# Nanobody design against a Ureaplasma DUF2188 domain-containing protein

Target, the Ureaplasma DUF2188 domain-containing protein: MATVAKKSTTKTQSTEKAAPKPTYYLSPYGDKGWKIMKRGGVRVTKVFKTKKEALEYSKTLCKNQEAVIFIQRKDGSFQDVKNYRDE

Starting nanobody (both chains are numbered sequentially): QVQLVESGGRLVQTGGSLRLSCAASGDTSRAIEFGWFRQAPGKEREFVAAIDYREGDAYYADSVAGRFTISRDNAKNTVALQMNSLKPEDTAIYYCAAIGLLRNRSIKQYWGQGTQVTVSS

Backbone model:
């Protein structure tokens, strides 16, 4: 499992390549609604009461970081993938 | 095209462990993610775990976090799911899946045929 804190909190720079753009998941979160979490991360980025709020937040987050986000339905199946990497 | 074949599903007892394997073949050059989904009788298919094609970073559904571990063997082009501390609610058909990005910003999902996991009490 590649969730070692060094990789998520201390950048180990490769002088040969730019750091990878992040990938996020928008997922159901128990009785608290919805969450956004970074792939490989150990902490939830943010929790929301509604999917609409999570989707709105995800647009700004993913545009700013040129990220990909996987969007799940309530049952955990994939609804969509939004690609905000280079246009 | 990507072809996915799962193996390793069987009957196990509560508290037991099981390792599933998924062999990927065909053109995986545009794949960004491999993962596992499961479908219990009468329920919709749900996400279990995913792993980044290149970086190896993983993501887990809350219901399996800490019990399941997804891994990738680049040399064999396989993805595995180690399932520990199994519970009856883990009973399902487990599907291997891959997500590829297409040039028009759309996605393509690839699915295996599934392997049955049954956890008895």

All structures and effects of replacements described here are computed predictions, not measurements.

## CDR2 and the neighbouring loops

What does Asp52→Gly + Glu55→Asp do to the starting nanobody?

Prediction: A gain. The starting design has no reliable placement, whereas this candidate's CDR2 settles beside target Arg39, which forms a salt bridge with Asp55 and grazes Gly52. Smaller side chains may make room for the arginine. The candidate becomes the parent sequence, the best so far and the basis for further replacements.

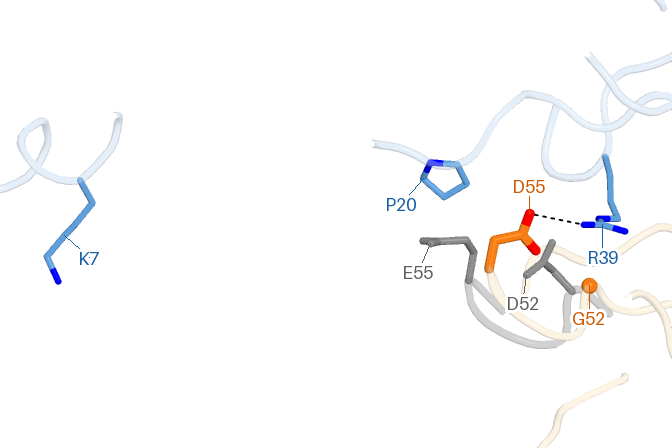
Glu55→Asp and Asp52→Gly near target Lys7, Pro20 and Arg39, with old side chains gray, new ones orange and target residues blue. Each close-up shows one of several predicted models, with close polar atoms joined by dashes; a bond that most other predictions lack is treated as absent in the text.

How does Glu33→Leu + Arg105→Asp compare?

Prediction: It comes out behind, with no dependable docking. In the parent, CDR1's Glu33 hydrogen-bonds to target Tyr25, touches Phe70 and pairs with Arg39, while CDR3's Arg105 pairs with target Asp86. Leucine can make neither polar bond, and Asp105 could repel Asp86.

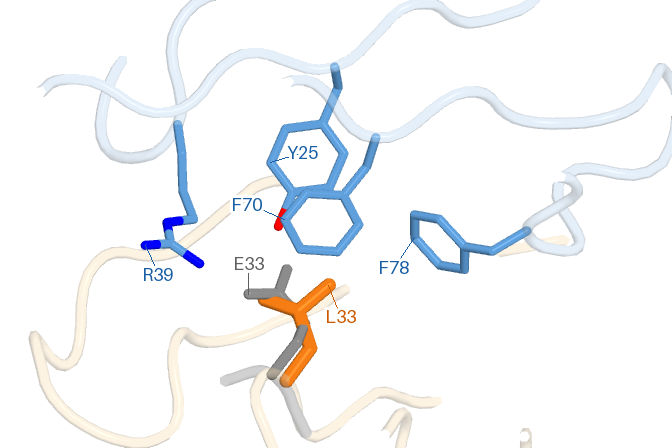
Glu33→Leu with target Tyr25, Arg39, Phe70 and Phe78.

What follows from Tyr59→Trp + Gln109→Phe?

Prediction: A large loss, and the placement becomes uncertain. CDR2's Tyr59 lies against target Tyr25, Met37 and Arg39 and hydrogen-bonds to Ser27; tryptophan may be too bulky there. Phenylalanine also cannot reproduce the hydrogen bond from CDR3's Gln109 to the backbone of target Phe78.

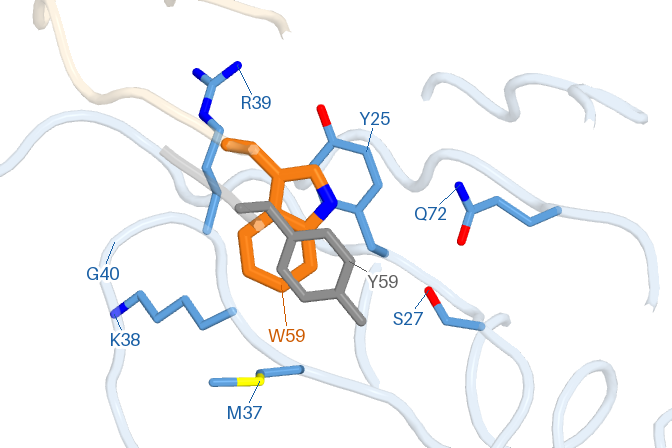
Tyr59→Trp with target Tyr25, Ser27, Met37 and Arg39.

What is the effect of Asp55→Arg + Ile107→Asp?

Prediction: The pair is predicted to destabilize the complex greatly, leaving no trustworthy pose. Arg55 would face target Arg39 with a like charge. In CDR3, Ile107 rests on target Asp80 and Val81, so aspartate would trade hydrophobic contact for probable repulsion.

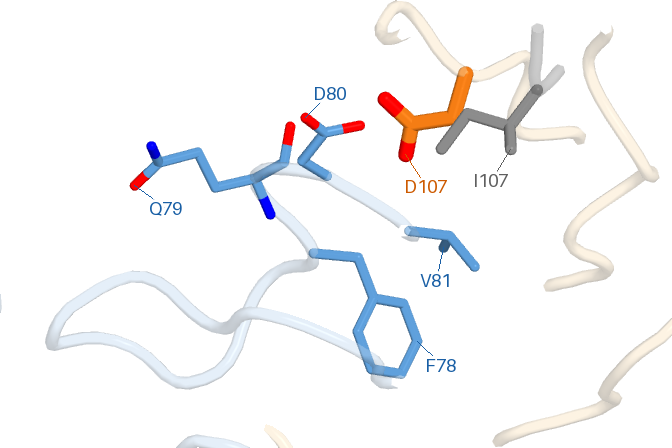
Ile107→Asp laid onto the parent's pose, with target Phe78, Gln79, Asp80 and Val81.

How does Arg30→Tyr + Ala58→Pro fare?

Prediction: It comes out ahead and becomes the parent sequence. Neither residue at CDR1 position 30 holds a lasting contact, and Pro58 keeps alanine's backbone hydrogen bond with target Gly40. Proline may stiffen CDR2 in a useful shape, but the contacts do not explain the gain.

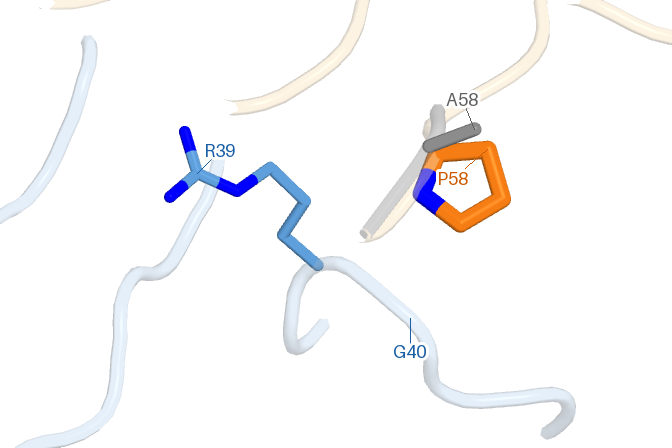
Ala58→Pro with target Arg39 and Gly40.

What happens with Ala50→Pro + Asp55→Glu?

Prediction: Binding is predicted to diminish sharply, and the docking is unreliable. CDR2's Ala50 only brushes target Tyr25, but proline could distort the local backbone. Glu55 keeps the negative charge, though its extra length may misalign the salt bridge with target Arg39.

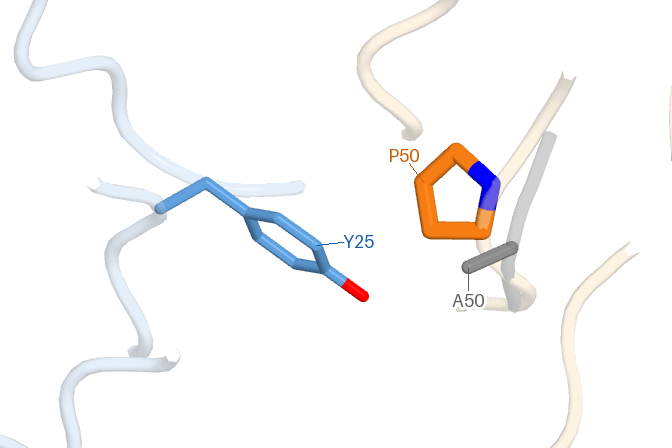
Ala50→Pro laid onto the parent's pose, with target Tyr25.

Where does Gly52→Ala + Tyr59→His rank?

Prediction: Far behind the parent. Ala52 makes fuller contact with target Arg39, and His59 still meets target Tyr25 and Met37. However, the shorter histidine loses tyrosine's contact and hydrogen bond with Ser27, a plausible cause of the loss.

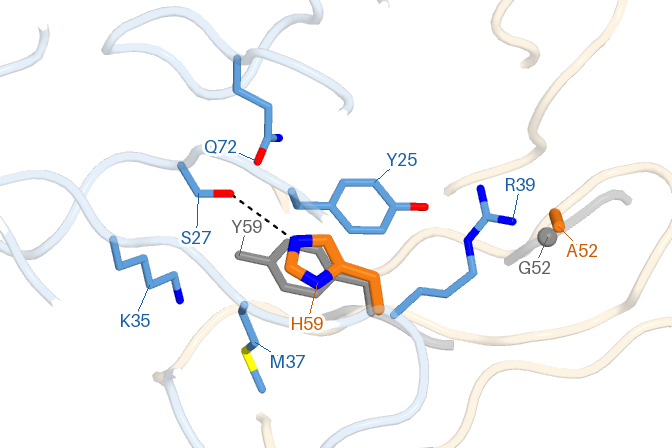
Tyr59→His and Gly52→Ala with target Tyr25, Ser27, Met37 and Arg39.

What does Gly52→Ser + Asp57→Thr bring?

Prediction: A loss. Ser52 adds a hydrogen bond to target Arg39, while Thr57 keeps aspartate's contact with Arg39 but leaves Gly40. The new bond may not repay crowding at position 52 or the removal of a negative charge near the arginine.

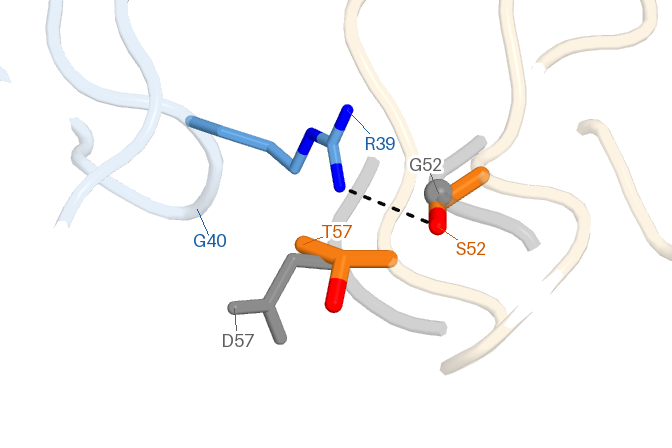
Asp57→Thr and Gly52→Ser with target Arg39 and Gly40.

## CDR1, CDR3 and the surface around target Phe78

What is the effect of Ile32→Leu + Gln109→Ser?

Prediction: The pair is predicted to boost binding greatly, and this candidate becomes the parent sequence. CDR1's Leu32 keeps isoleucine's contact with target Phe70 and also reaches Val81, while binder Glu33 gains contact with target Phe78. Ser109 gives up the hydrogen bond to Phe78's backbone. A closer hydrophobic fit may outweigh that bond, although neither replacement is tested alone.

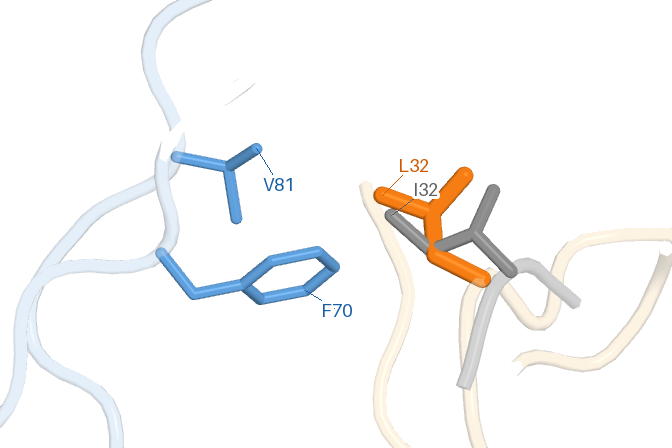
Ile32→Leu with target Phe70 and Val81.

How does Tyr53→Trp + Ile99→Val compare?

Prediction: It falls behind. CDR2 position 53 has no persistent contact either way, and CDR3's Val99 touches target Phe78 as isoleucine does. Binder Leu101 loses contact with target Val81, which may outweigh binder Glu44 moving away from the similarly charged target Asp75.

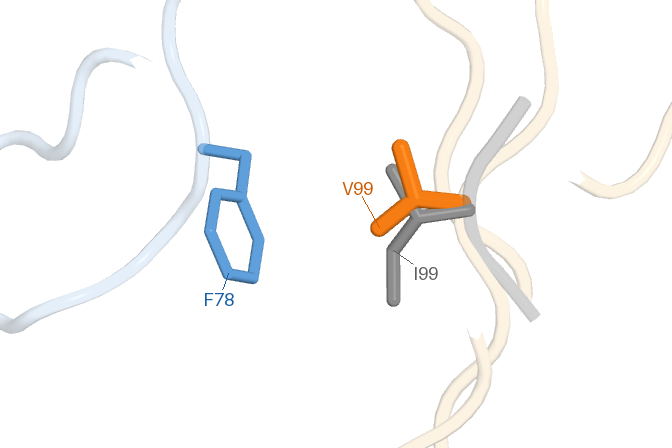
Ile99→Val with target Phe78.

What follows from Ile99→Val + Lys108→Thr?

Prediction: A loss. Neither lysine nor threonine at CDR3 position 108 engages the target consistently. Val99 stays against target Phe78, but binder Leu101 again parts from target Val81. Valine, one carbon smaller than isoleucine, may support this hydrophobic patch less well.

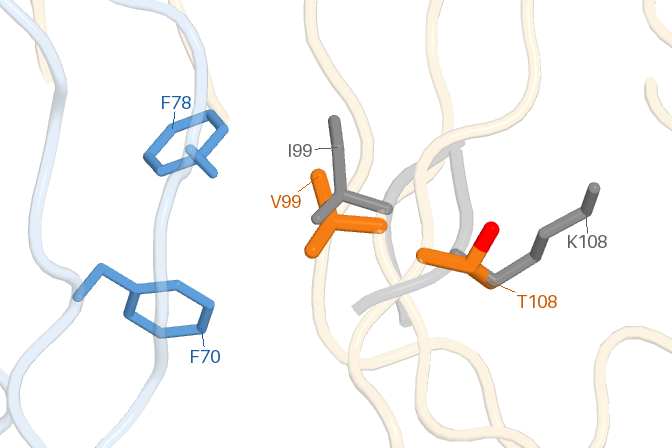
Ile99→Val and Lys108→Thr with target Phe70 and Phe78.

## The CDR2 and CDR3 contact surfaces

What happens with Gly52→Glu + Pro58→Tyr?

Prediction: The complex is predicted to be strongly destabilized, with no clear binding position. Glutamate could attract target Arg39, but may not fit where Gly52 just skims it. Tyrosine removes proline's constraint and may disturb the backbone hydrogen bond with target Gly40.

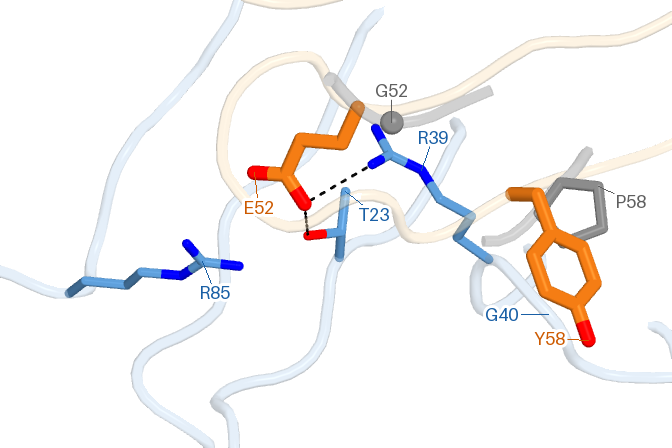
Pro58→Tyr and Gly52→Glu with target Thr23, Arg39, Gly40 and Arg85.

How does Ile99→Val + Asn104→Gly fare?

Prediction: It comes out behind. Val99 retains the contact with target Phe78, and CDR3 position 104 has no stable partner before or after. The contacts leave the loss unexplained, though the recurrence of Val99 in losing candidates suggests that isoleucine fits better.

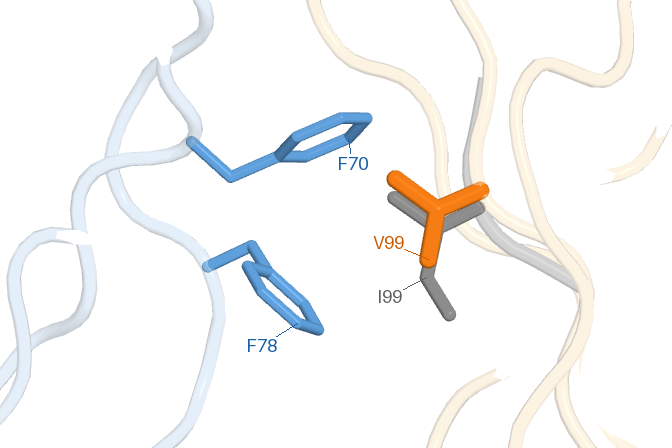
Ile99→Val with target Phe70 and Phe78.

What does Asp57→Lys + Ile99→Val do?

Prediction: It is predicted to diminish binding markedly. Positions 57 and 99 still touch target Arg39 and Phe78 respectively, but binder Glu33 loses its contact with Phe78. The other Val99 candidates so far lose less, which points to Lys57 and its positive charge beside Arg39.

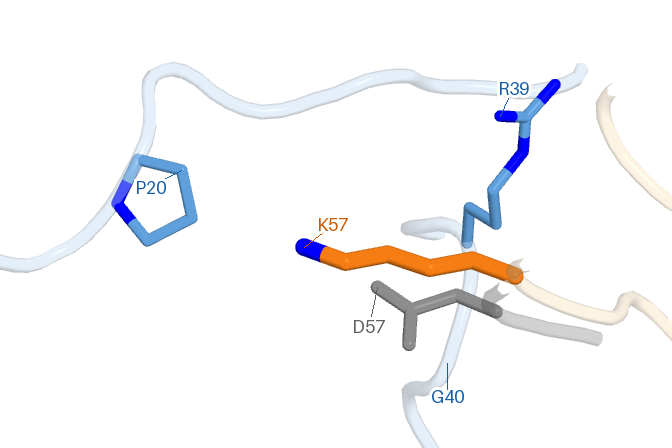
Asp57→Lys with target Pro20, Arg39 and Gly40.

Where does Asp57→Lys + Asn104→Gly rank?

Prediction: Far behind, without a credible pose. Asp57 lies against target Arg39 in the parent, while Asn104 has no regular contact. Both Lys57 candidates fare worse than the one combining their partner replacements, Val99 and Gly104, strengthening the case for charge repulsion.

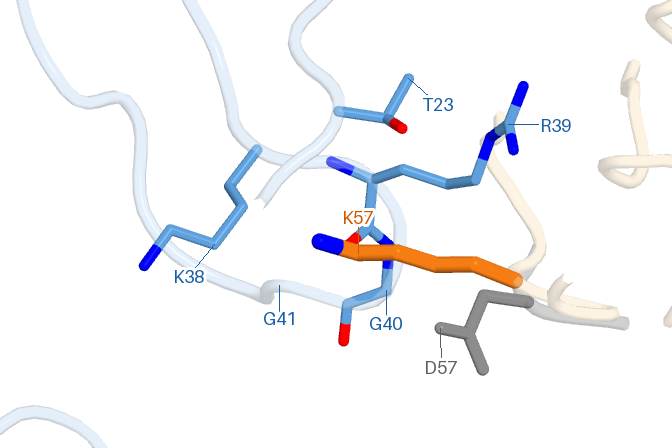
Asp57→Lys laid onto the parent's pose, with target Lys38, Arg39 and Gly40.

What does Pro58→Leu + Ile99→Val bring?

Prediction: A large loss. The placement is too uncertain to confirm either position 58's backbone bond with target Gly40 or position 99's contact with target Phe78. Val99 can accompany milder losses, so leucine may add a penalty by crowding or loosening CDR2.

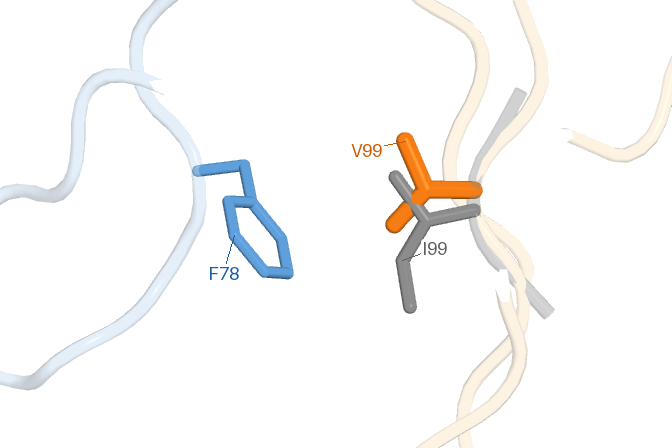
Ile99→Val with target Phe78.

How does Pro58→Ile + Tyr59→Leu compare?

Prediction: It falls far behind and has no reliable docking. Branched Ile58 may disrupt the backbone bond with target Gly40. Leu59 lacks both the ring that meets target Tyr25 and Met37 and the hydroxyl that bonds to Ser27.

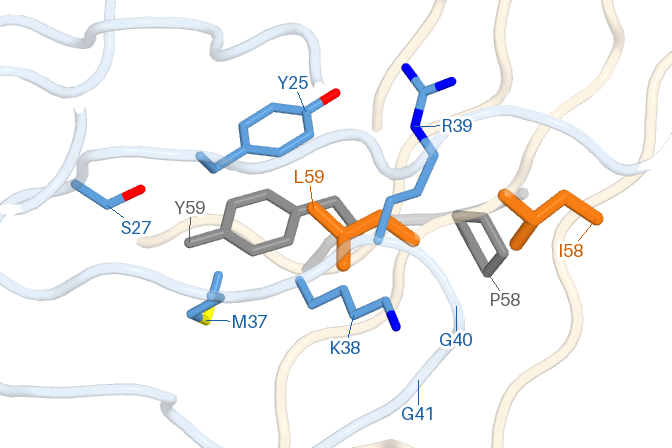
Tyr59→Leu and Pro58→Ile with target Tyr25, Ser27, Met37 and Gly40.

What is the effect of Tyr59→Phe + Ile99→Thr?

Prediction: A large loss. Phe59 preserves the contacts with target Tyr25 and Met37 but cannot hydrogen-bond to Ser27. Thr99 still touches target Phe78, with a smaller, more polar side chain. Either change could contribute, though every candidate that replaces Tyr59 loses heavily.

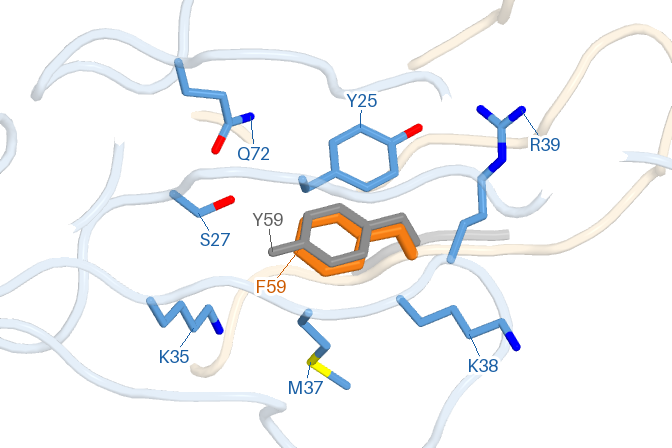
Tyr59→Phe with target Tyr25, Ser27, Met37 and Arg39.

## The whole interface

The best design carries Arg30→Tyr + Ile32→Leu + Asp52→Gly + Glu55→Asp + Ala58→Pro + Gln109→Ser. It comes out far ahead of the start in the prediction, with a confidently modelled interface.

Final nanobody: QVQLVESGGRLVQTGGSLRLSCAASGDTSYALEFGWFRQAPGKEREFVAAIGYRDGDPYYADSVAGRFTISRDNAKNTVALQMNSLKPEDTAIYYCAAIGLLRNRSIKSYWGQGTQVTVSS

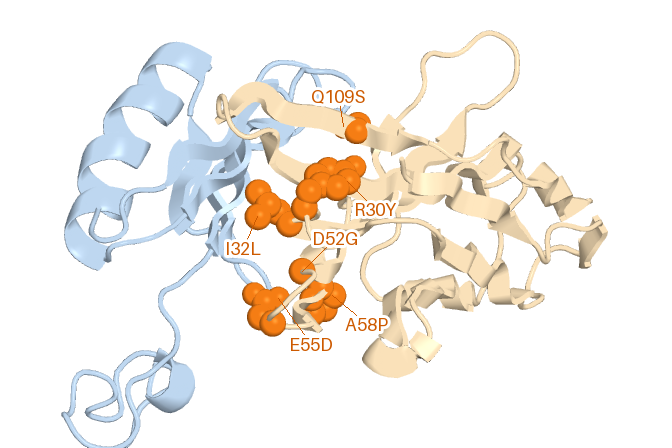
The final complex, with the target pale blue, the binder pale orange and side chains that differ from the start as orange spheres.

Because replacements come in pairs, individual preferences are inferences. Around target Arg39, the predictions favor acidic binder residues: Glu33 and Asp55 form salt bridges, and Asp57 lies alongside. They also favor a compact CDR2, with glycine at 52 and proline at 58, whose backbone bonds to target Gly40. Binder position 59 appears to need tyrosine, with its ring against target Tyr25 and Met37 and its hydroxyl at Ser27.

Over target Phe70, Phe78 and Val81, the predictions favor hydrophobic side chains: the binder's Leu32, Ile99, Leu101 and Ile107. Framework residues Phe37 and Phe47 also cover target Phe78, and binder Asp62 pairs with target Lys35.

The predictions argue against positive charge at binder positions 55 and 57, larger residues at 52 and 58, proline at 50, replacing Glu33 or Tyr59, and smaller or polar side chains at 99 and 107.